Editing a minibinder against a DUF1559 domain-containing protein

Target, a DUF1559 domain-containing protein: MKRSARKNRKWQLAFSLTEMMAVTAIVTSIPAAQYSRAKQKATQLQCQQNLQQIGKSIVMYQMGEGKYPEAVFYPDRPFEDDKSIAKILDDSGAGIPREMWQCPAAPDAIRKLGLTFIYNDKFAGRRSLPRPEKAWLLIELNCVSAKVPPPHPQGYNILFADGHVIASKHLPPSITAKQKAQIKDIRQRIEKQRLASLSGPKATSSPVPCLHAHPHG

Starting binder: MSAKEKLLQGVQEIQDEVTAALKEKFKKIKKKNSKDKKKKIKKLFKDYREFFKVSNDFIVYMHSRSDSEIDKDKVKSFLKRIVELAEKVID

A model of the two together, with the target as the first chain:
């Protein structure tokens, strides 16, 4: 085995004959019960990975443009507004697929708004950040309302400016007064979507939006 | 962890390494005082964008299909292409 760098070993995992044969076998053989748990874990992993991809997109943007995206906290039309984080990254060539802007565990009311994350516009246009590991950039939109449960058992995924992602049950401590006002507006938009989805005679007696459909019984 | 989850995690790790390589090469090119600086940065970012797009397309492909709907030959083709594009950025 050639010992040039640790990078060769990681790529070998992606293309090894053993891994390719395992992909073939596993894709065809997952039991139904284990499939349900695997899908829930895959959904959780997907939400974290989506934020990591957005983080890489922002890093590429910041390196190429010399500043963090001049985006708003949350846009009215996420894929059309010139100040939307998604549109800014797309226009620069640093964009990601639209599917990655949607956390699959997010409630329908949130997904219908377009993006399931808010951007820390405190850092819009900044050339650099002194402590990027402590500077949150994106957090899952569920966090803006106590009526909307976290999408994951560990809480909300938070992307930091150095590209790492954590899960937290608590809001980041640095929320500006402007952001607090925007949070109030977003809450109203989410509640409007939630009430619109309840307009038929289908309502459950339970007011729980989504997370009480437990991943396992 | 399932093999699908391991595979997707492996692609994520490749993305992390290629992103680290992008950062390192960008710093090296900026230190050079040469006429080729802009051209080299443009090529580096072009190569990274192509890698980033294809690796993200693979991730979306894997998440948009049930395990029985995944085409094994398409997975092999994606992984081969991802490694080729990663090497363009790193080398």
């Amino acid at each position: 085995m050639k010992r040039s760098a640790r990078k060769n070993r990681k790529w070998q995992l992606a293309f090894s004959l053993t891994e390719m044969m395992a992909v073939t076998a596993i894709v065809t053989s997952i039991p139904a019960a284990q499939y349900s748990r695997a899908k829930q874990k895959a959904t959780q992993l997907q939400c974290q990975q989506n934020l990591q991809q957005i983080g890489k997109s922002i890093v590429m943007y910041q390196m190429g443009e010399g500043k963090y995206p001049e985006a708003v906290f949350y846009p009215d039309r996420p894929f059309e507004d010139d100040k939307s984080i998604a549109k800014i990254l797309d226009d620069s060539g640093a964009g990601i697929p639209r599917e990655m802007w949607q956390c699959p565990a997010a409630p329908d009311a949130i997904r219908k708004l377009g993006l399931t994350f808010i951007y820390n516009d405190k850092f819009a246009g900044r050339r650099s950040l002194p402590r990027p590991e402590k500077a949150w950039l994106l957090i899952e939109l569920n966090c803006v309302s106590a009526k909307v449960p976290p999408p994951h058992p560990q809480g909300y995924n938070i992307l930091f400016a150095d590209g790492h992602v954590i899960a937290s049950k608590h809001l980041p401590p640095s929320i500006t007064a402007k952001q607090k006002a925007q949070i109030k507006d977003i809450r109203q938009r989410i509640e409007k979507q939630r009430l619109a989805s309840l307009s038929g005679p289908k309502a459950t007696s339970s007011p729980v939006p989504c997370l009480h459909a437990h991943p396992h019984g | 962890m399932s093999a699908k989850e391991k595979l997707l995690q492996g692609v994520q790790e490749i993305q992390d390494e290629v992103t680290a390589a992008l950062k390192e090469k960008f710093k090296k090119i900026k230190k050079k005082n040469s006429k080729d600086k802009k051209k080299k940065i443009k090529k580096l970012f072009k190569d990274y964008r192509e890698f980033f797009k294809v690796s993200n397309d693979f991730i979306v492909y894997m998440h948009s299909r049930s395990d029985s709907e995944i085409d094994k030959d398409k997975v092999k083709s994606f992984l081969k292409r991802i490694v080729e594009l990663a090497e363009k950025v790193i080398d």

All structures and binding effects here were computed, not measured, and may be mistaken.

The first mutant made the edits p.Asn56Trp and p.Ile70Tyr in the starting binder, the initial template. Asn56, on helix 2, lay against target Pro97 and Met100, while loop residue Ile70 grazed target Val27. The edits left the predicted hold far looser. No reliable pose emerged, so crowding by tryptophan was only a guess.

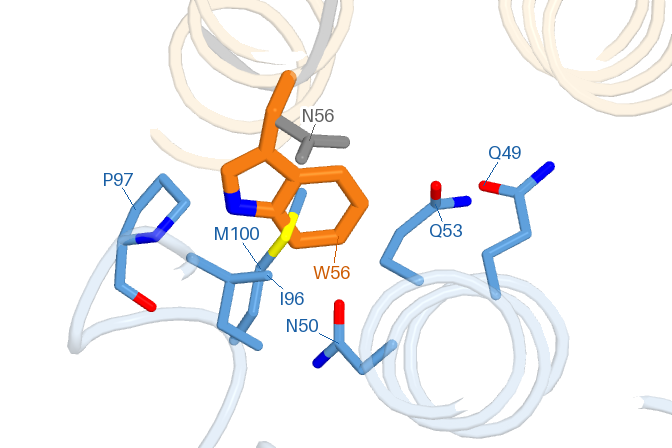
The p.Asn56Trp edit overlaid on the earlier pose near target Pro97 and Met100, with the old side chain gray, the new orange and target residues blue. The close-ups each come from a single predicted structure, whose polar contacts are dashed; only those that persist from model to model count as bonds in the text.

Next came p.Phe26Met on helix 1 and p.Tyr48Met on helix 2, replacing rings that touched target Met63 and Met60, respectively. Predicted affinity sank far below the template's. In a shifted pose, binder Met26 reached both target methionines, but Met48 hardly met the target. Flexible chains may have supported this patch less well than rings.

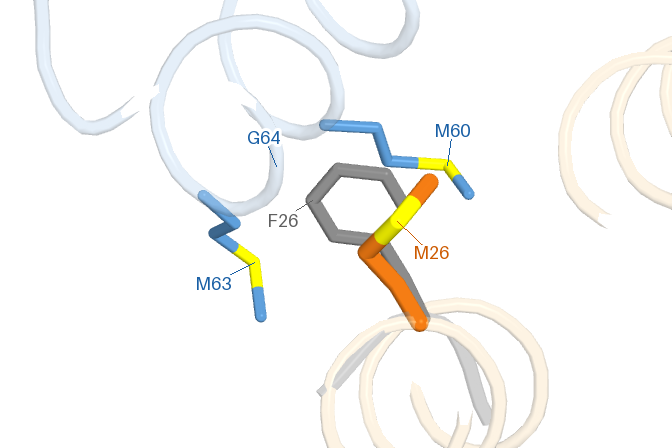
The p.Phe26Met edit near target Met60 and Met63, with the old binder overlaid on the new pose.

The edits p.Phe52Trp and p.Ile59Arg changed helix 2, where Phe52 nestled among target Gln53, Lys56, Ser57, Met60 and Ile96, and Ile59 met target Met100. They greatly weakened modelled binding. Tryptophan hydrogen-bonded to target Ser57 but lost Ile96, and arginine lost Met100, suggesting that the polar gain could not repay the hydrophobic losses.

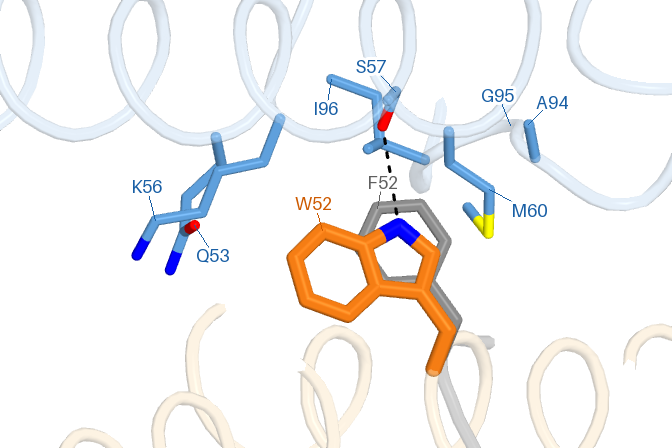
The p.Phe52Trp edit among target Ser57, Met60 and Ile96.

Another mutant combined p.Val60Tyr and p.Glu87Ile. Val60, on helix 2, touched target Pro97, Glu99 and Met100; Glu87, on helix 3, had no steady partner. The computed grip was looser. The binder moved, with tyrosine keeping only target Glu99 and isoleucine skimming Lys10 and Leu13. The ring was possibly too large for valine's niche.

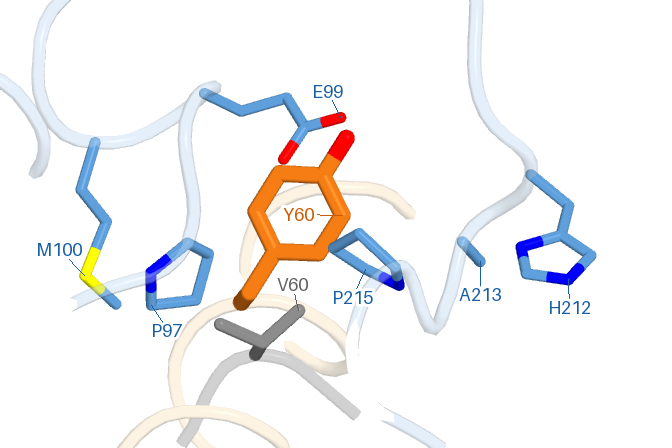
The p.Val60Tyr edit beside target Pro97, Glu99 and Met100.

On helix 1, p.Ile14Leu and p.Phe26Ile replaced residues touching target Trp11 and Met63, respectively. Expected affinity fell far below the template's. Both contacts survived and leucine added target Phe15, but the pose shifted and helix 1 lost contacts with target Leu45, Gln53 and Lys56. Altered side-chain shapes may have unseated the helix.

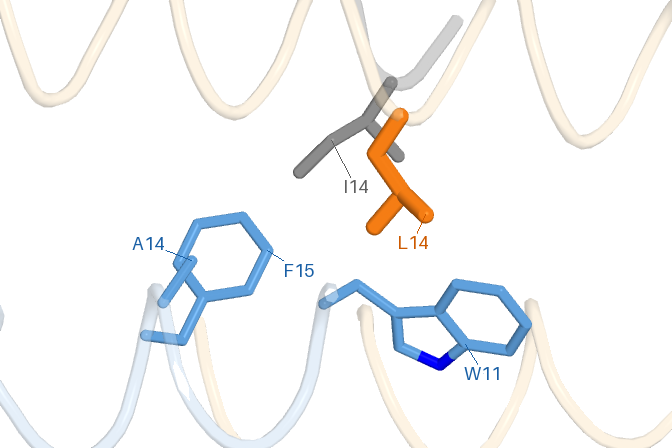
The p.Ile14Leu edit near target Trp11 and Phe15.

The edits p.Ala3Leu and p.Phe45Tyr came together. Ala3, on helix 1, touched target Ile26, and Phe45, on helix 2, covered target Met60, Met63 and Gly64. Predicted binding weakened sharply. Leucine met target Glu19 and Val23, while tyrosine hydrogen-bonded to the backbone of target Met60 and Tyr61 and lost Met63. Either larger residue could have caused the accompanying pose shift.

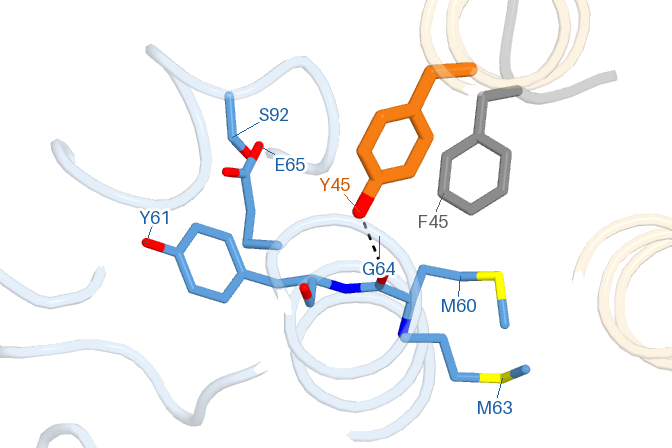
The p.Phe45Tyr edit beside target Met60, Tyr61 and Met63.

Then p.Tyr48Arg and p.Val75Ile replaced the ring against target Met60 and a helix 3 valine that brushed target Val23. The modelled hold became far looser. No dependable pose was found, though a charged group plausibly suited the methionine poorly.

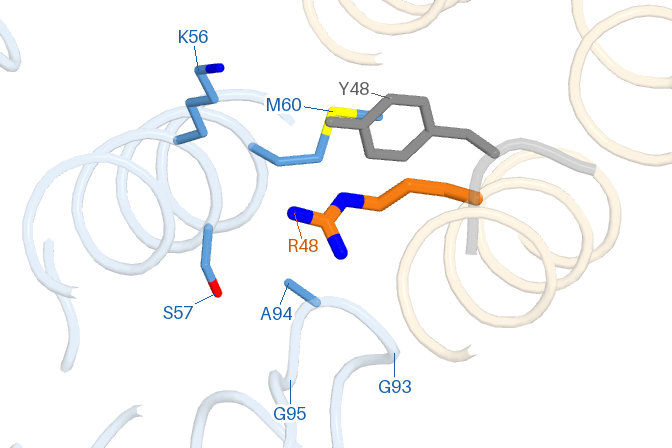
The p.Tyr48Arg edit near target Lys56 and Met60.

The following mutant paired p.Tyr48Arg with p.Leu79Met, on helix 3, where leucine had touched target Phe15. Predicted affinity again dropped far below the template's, without a trustworthy pose. That cast suspicion on the shared arginine, although it was never tested alone.

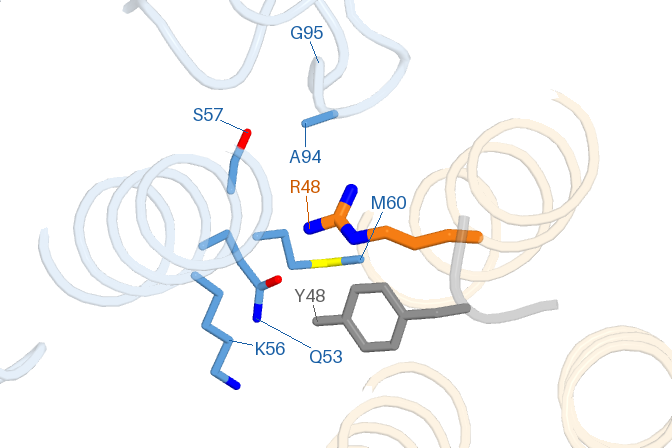
The p.Tyr48Arg edit near target Gln53, Ser57 and Met60.

The edits p.Leu22Phe and p.Arg49Lys changed a helix 1 contact with target Met63 and a helix 2 contact with target Met60 and Gly93. They improved predicted binding, and this mutant became the template. Those contacts persisted, while phenylalanine added target Met60 and lysine hydrogen-bonded to the backbone of target Ser92. Aromatic rings pair well with methionine's polarizable sulfur, but either edit could have supplied the gain.

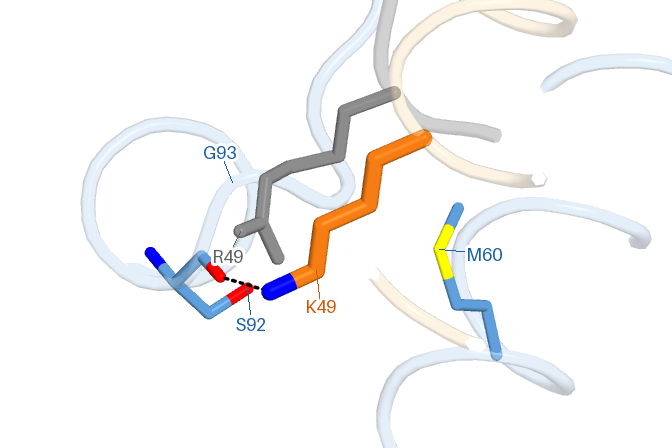
The p.Arg49Lys edit beside target Met60, Ser92 and Gly93.

Next were p.Gln12His and p.Phe26Tyr on helix 1. Gln12 hydrogen-bonded to target Gln52 and Gln53, and Phe26 rested on target Met63. The computed hold tightened, and both edits entered the template. Histidine lay against target Gln49 and Gln53 and hydrogen-bonded to them; tyrosine kept Met63 and bonded to its backbone. Combining ring packing with hydrogen bonding probably helped.

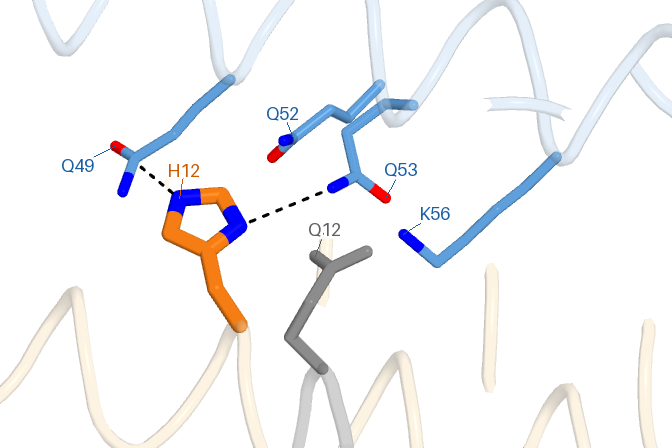
The p.Gln12His edit among target Gln49, Gln52 and Gln53.

The edits p.Ile59Trp and p.Glu87Ile replaced residues that, in this template, touched target Met100 and Leu13, respectively. Predicted affinity stayed about level, so neither was kept. Tryptophan retained target Met100, added Gln46 and Gln49, and hydrogen-bonded to Asn50, while isoleucine met Lys10. Binder His12 traded its bonds to target Gln49 and Gln53 for Gln52, perhaps offsetting those gains.

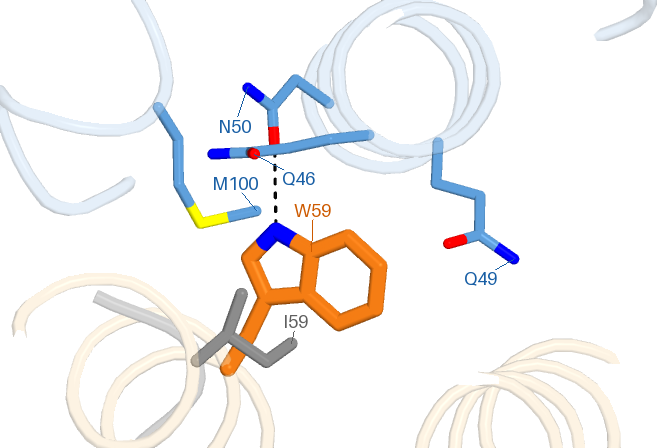
The p.Ile59Trp edit among target Gln46, Gln49, Asn50 and Met100.

With p.Tyr26Ile and p.Asn56Arg, a mutant replaced the tyrosine bonded to target Met63 and the asparagine against target Pro97 and Met100. Modelled binding weakened greatly. There was no reliable pose to explain why, though ring removal at binder position 26 and bulk at 56 had each accompanied earlier losses.

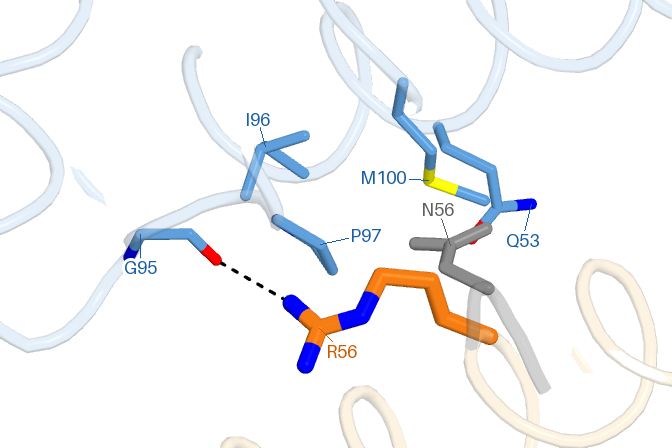
The p.Asn56Arg edit near target Pro97 and Met100.

Then came p.Phe52Met and p.Leu79Val. Phe52 still bridged target Ile96 and the helix from Gln53 to Met60, while Leu79 now touched target Met20. The predicted grip loosened. In a shifted pose, methionine kept only target Lys56 and valine had no stable partner, so lost hydrophobic contact was the likely cause.

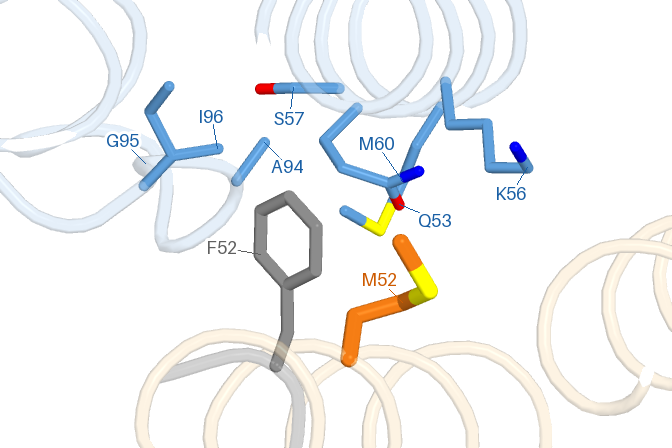
The p.Phe52Met edit among target Lys56, Met60 and Ile96.

The edits p.His12Asn and p.Asn56Leu altered the partner of target Gln49 and Gln53 and that of target Pro97 and Met100. Expected affinity remained roughly level, and the template stood. Asparagine bonded to target Gln52 instead, while leucine added Gln53 and Ile96. Better hydrophobic contact may have balanced losing the histidine and binder Lys49's bond to target Ser92.

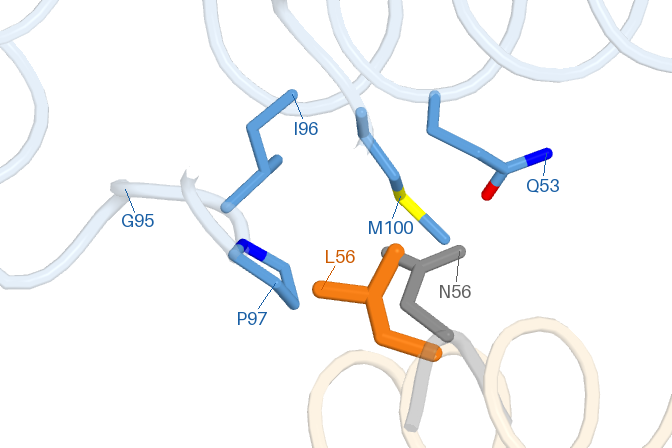
The p.Asn56Leu edit among target Gln53, Ile96, Pro97 and Met100.

Another mutant carried p.Gln15Ser on helix 1 and p.Ile90Leu on helix 3. Gln15 hydrogen-bonded to target Gln53, and Ile90 touched target Leu13. The pair improved predicted binding and was kept. Serine bonded to target Lys56, while leucine only grazed Lys10. Binder His12 lost its hydrogen bonds, but binder Asn56 bonded to target Gln53, and binder Lys23 and Lys80 reached target Val59 and Met21. The smaller serine may have let neighbours settle, though neither edit was isolated.

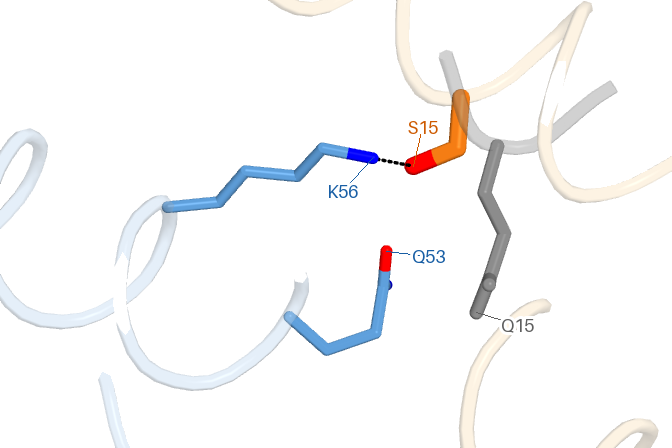
The p.Gln15Ser edit beside target Gln53 and Lys56.

The best design carried p.Gln12His, p.Gln15Ser, p.Leu22Phe, p.Phe26Tyr, p.Arg49Lys and p.Ile90Leu. It was predicted to bind far better than the start, with a confidently modelled interface.

Final binder: MSAKEKLLQGVHEISDEVTAAFKEKYKKIKKKNSKDKKKKIKKLFKDYKEFFKVSNDFIVYMHSRSDSEIDKDKVKSFLKRIVELAEKVLD

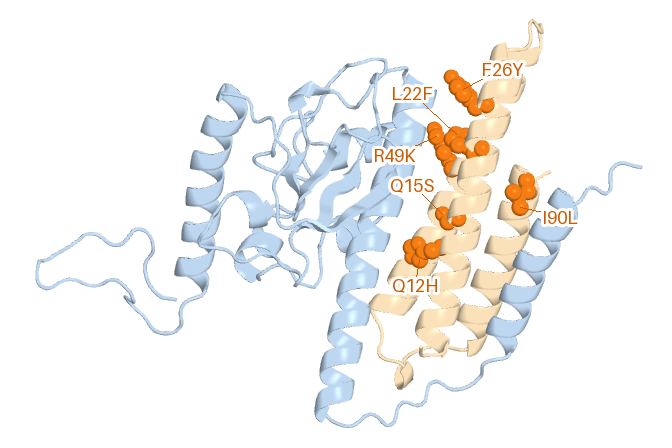
The final complex, with the target pale blue, the binder pale orange and changed side chains as orange spheres.

Overall, the predictions favored aromatic rings at binder positions 22, 26, 45, 48 and 52, surrounding target Met60 and Met63, with phenylalanine at 45 and 52. At that patch's edge, they favored binder Tyr26 and Lys49, which could hydrogen-bond to the target backbone. Polar binder residues His12, Ser15 and Asn56 suited target Gln49, Gln53 and Lys56, the last also forming a salt bridge with binder Asp16. Hydrophobic binder Ile59 and Val60 covered target Met100.

The predictions disfavored mutants that removed rings at binder positions 26, 48 or 52, put arginine at 48, 56 or 59, or introduced larger aromatics at 45, 52, 56 or 60. Because every edit came with a partner, these preferences for individual positions remained inferences.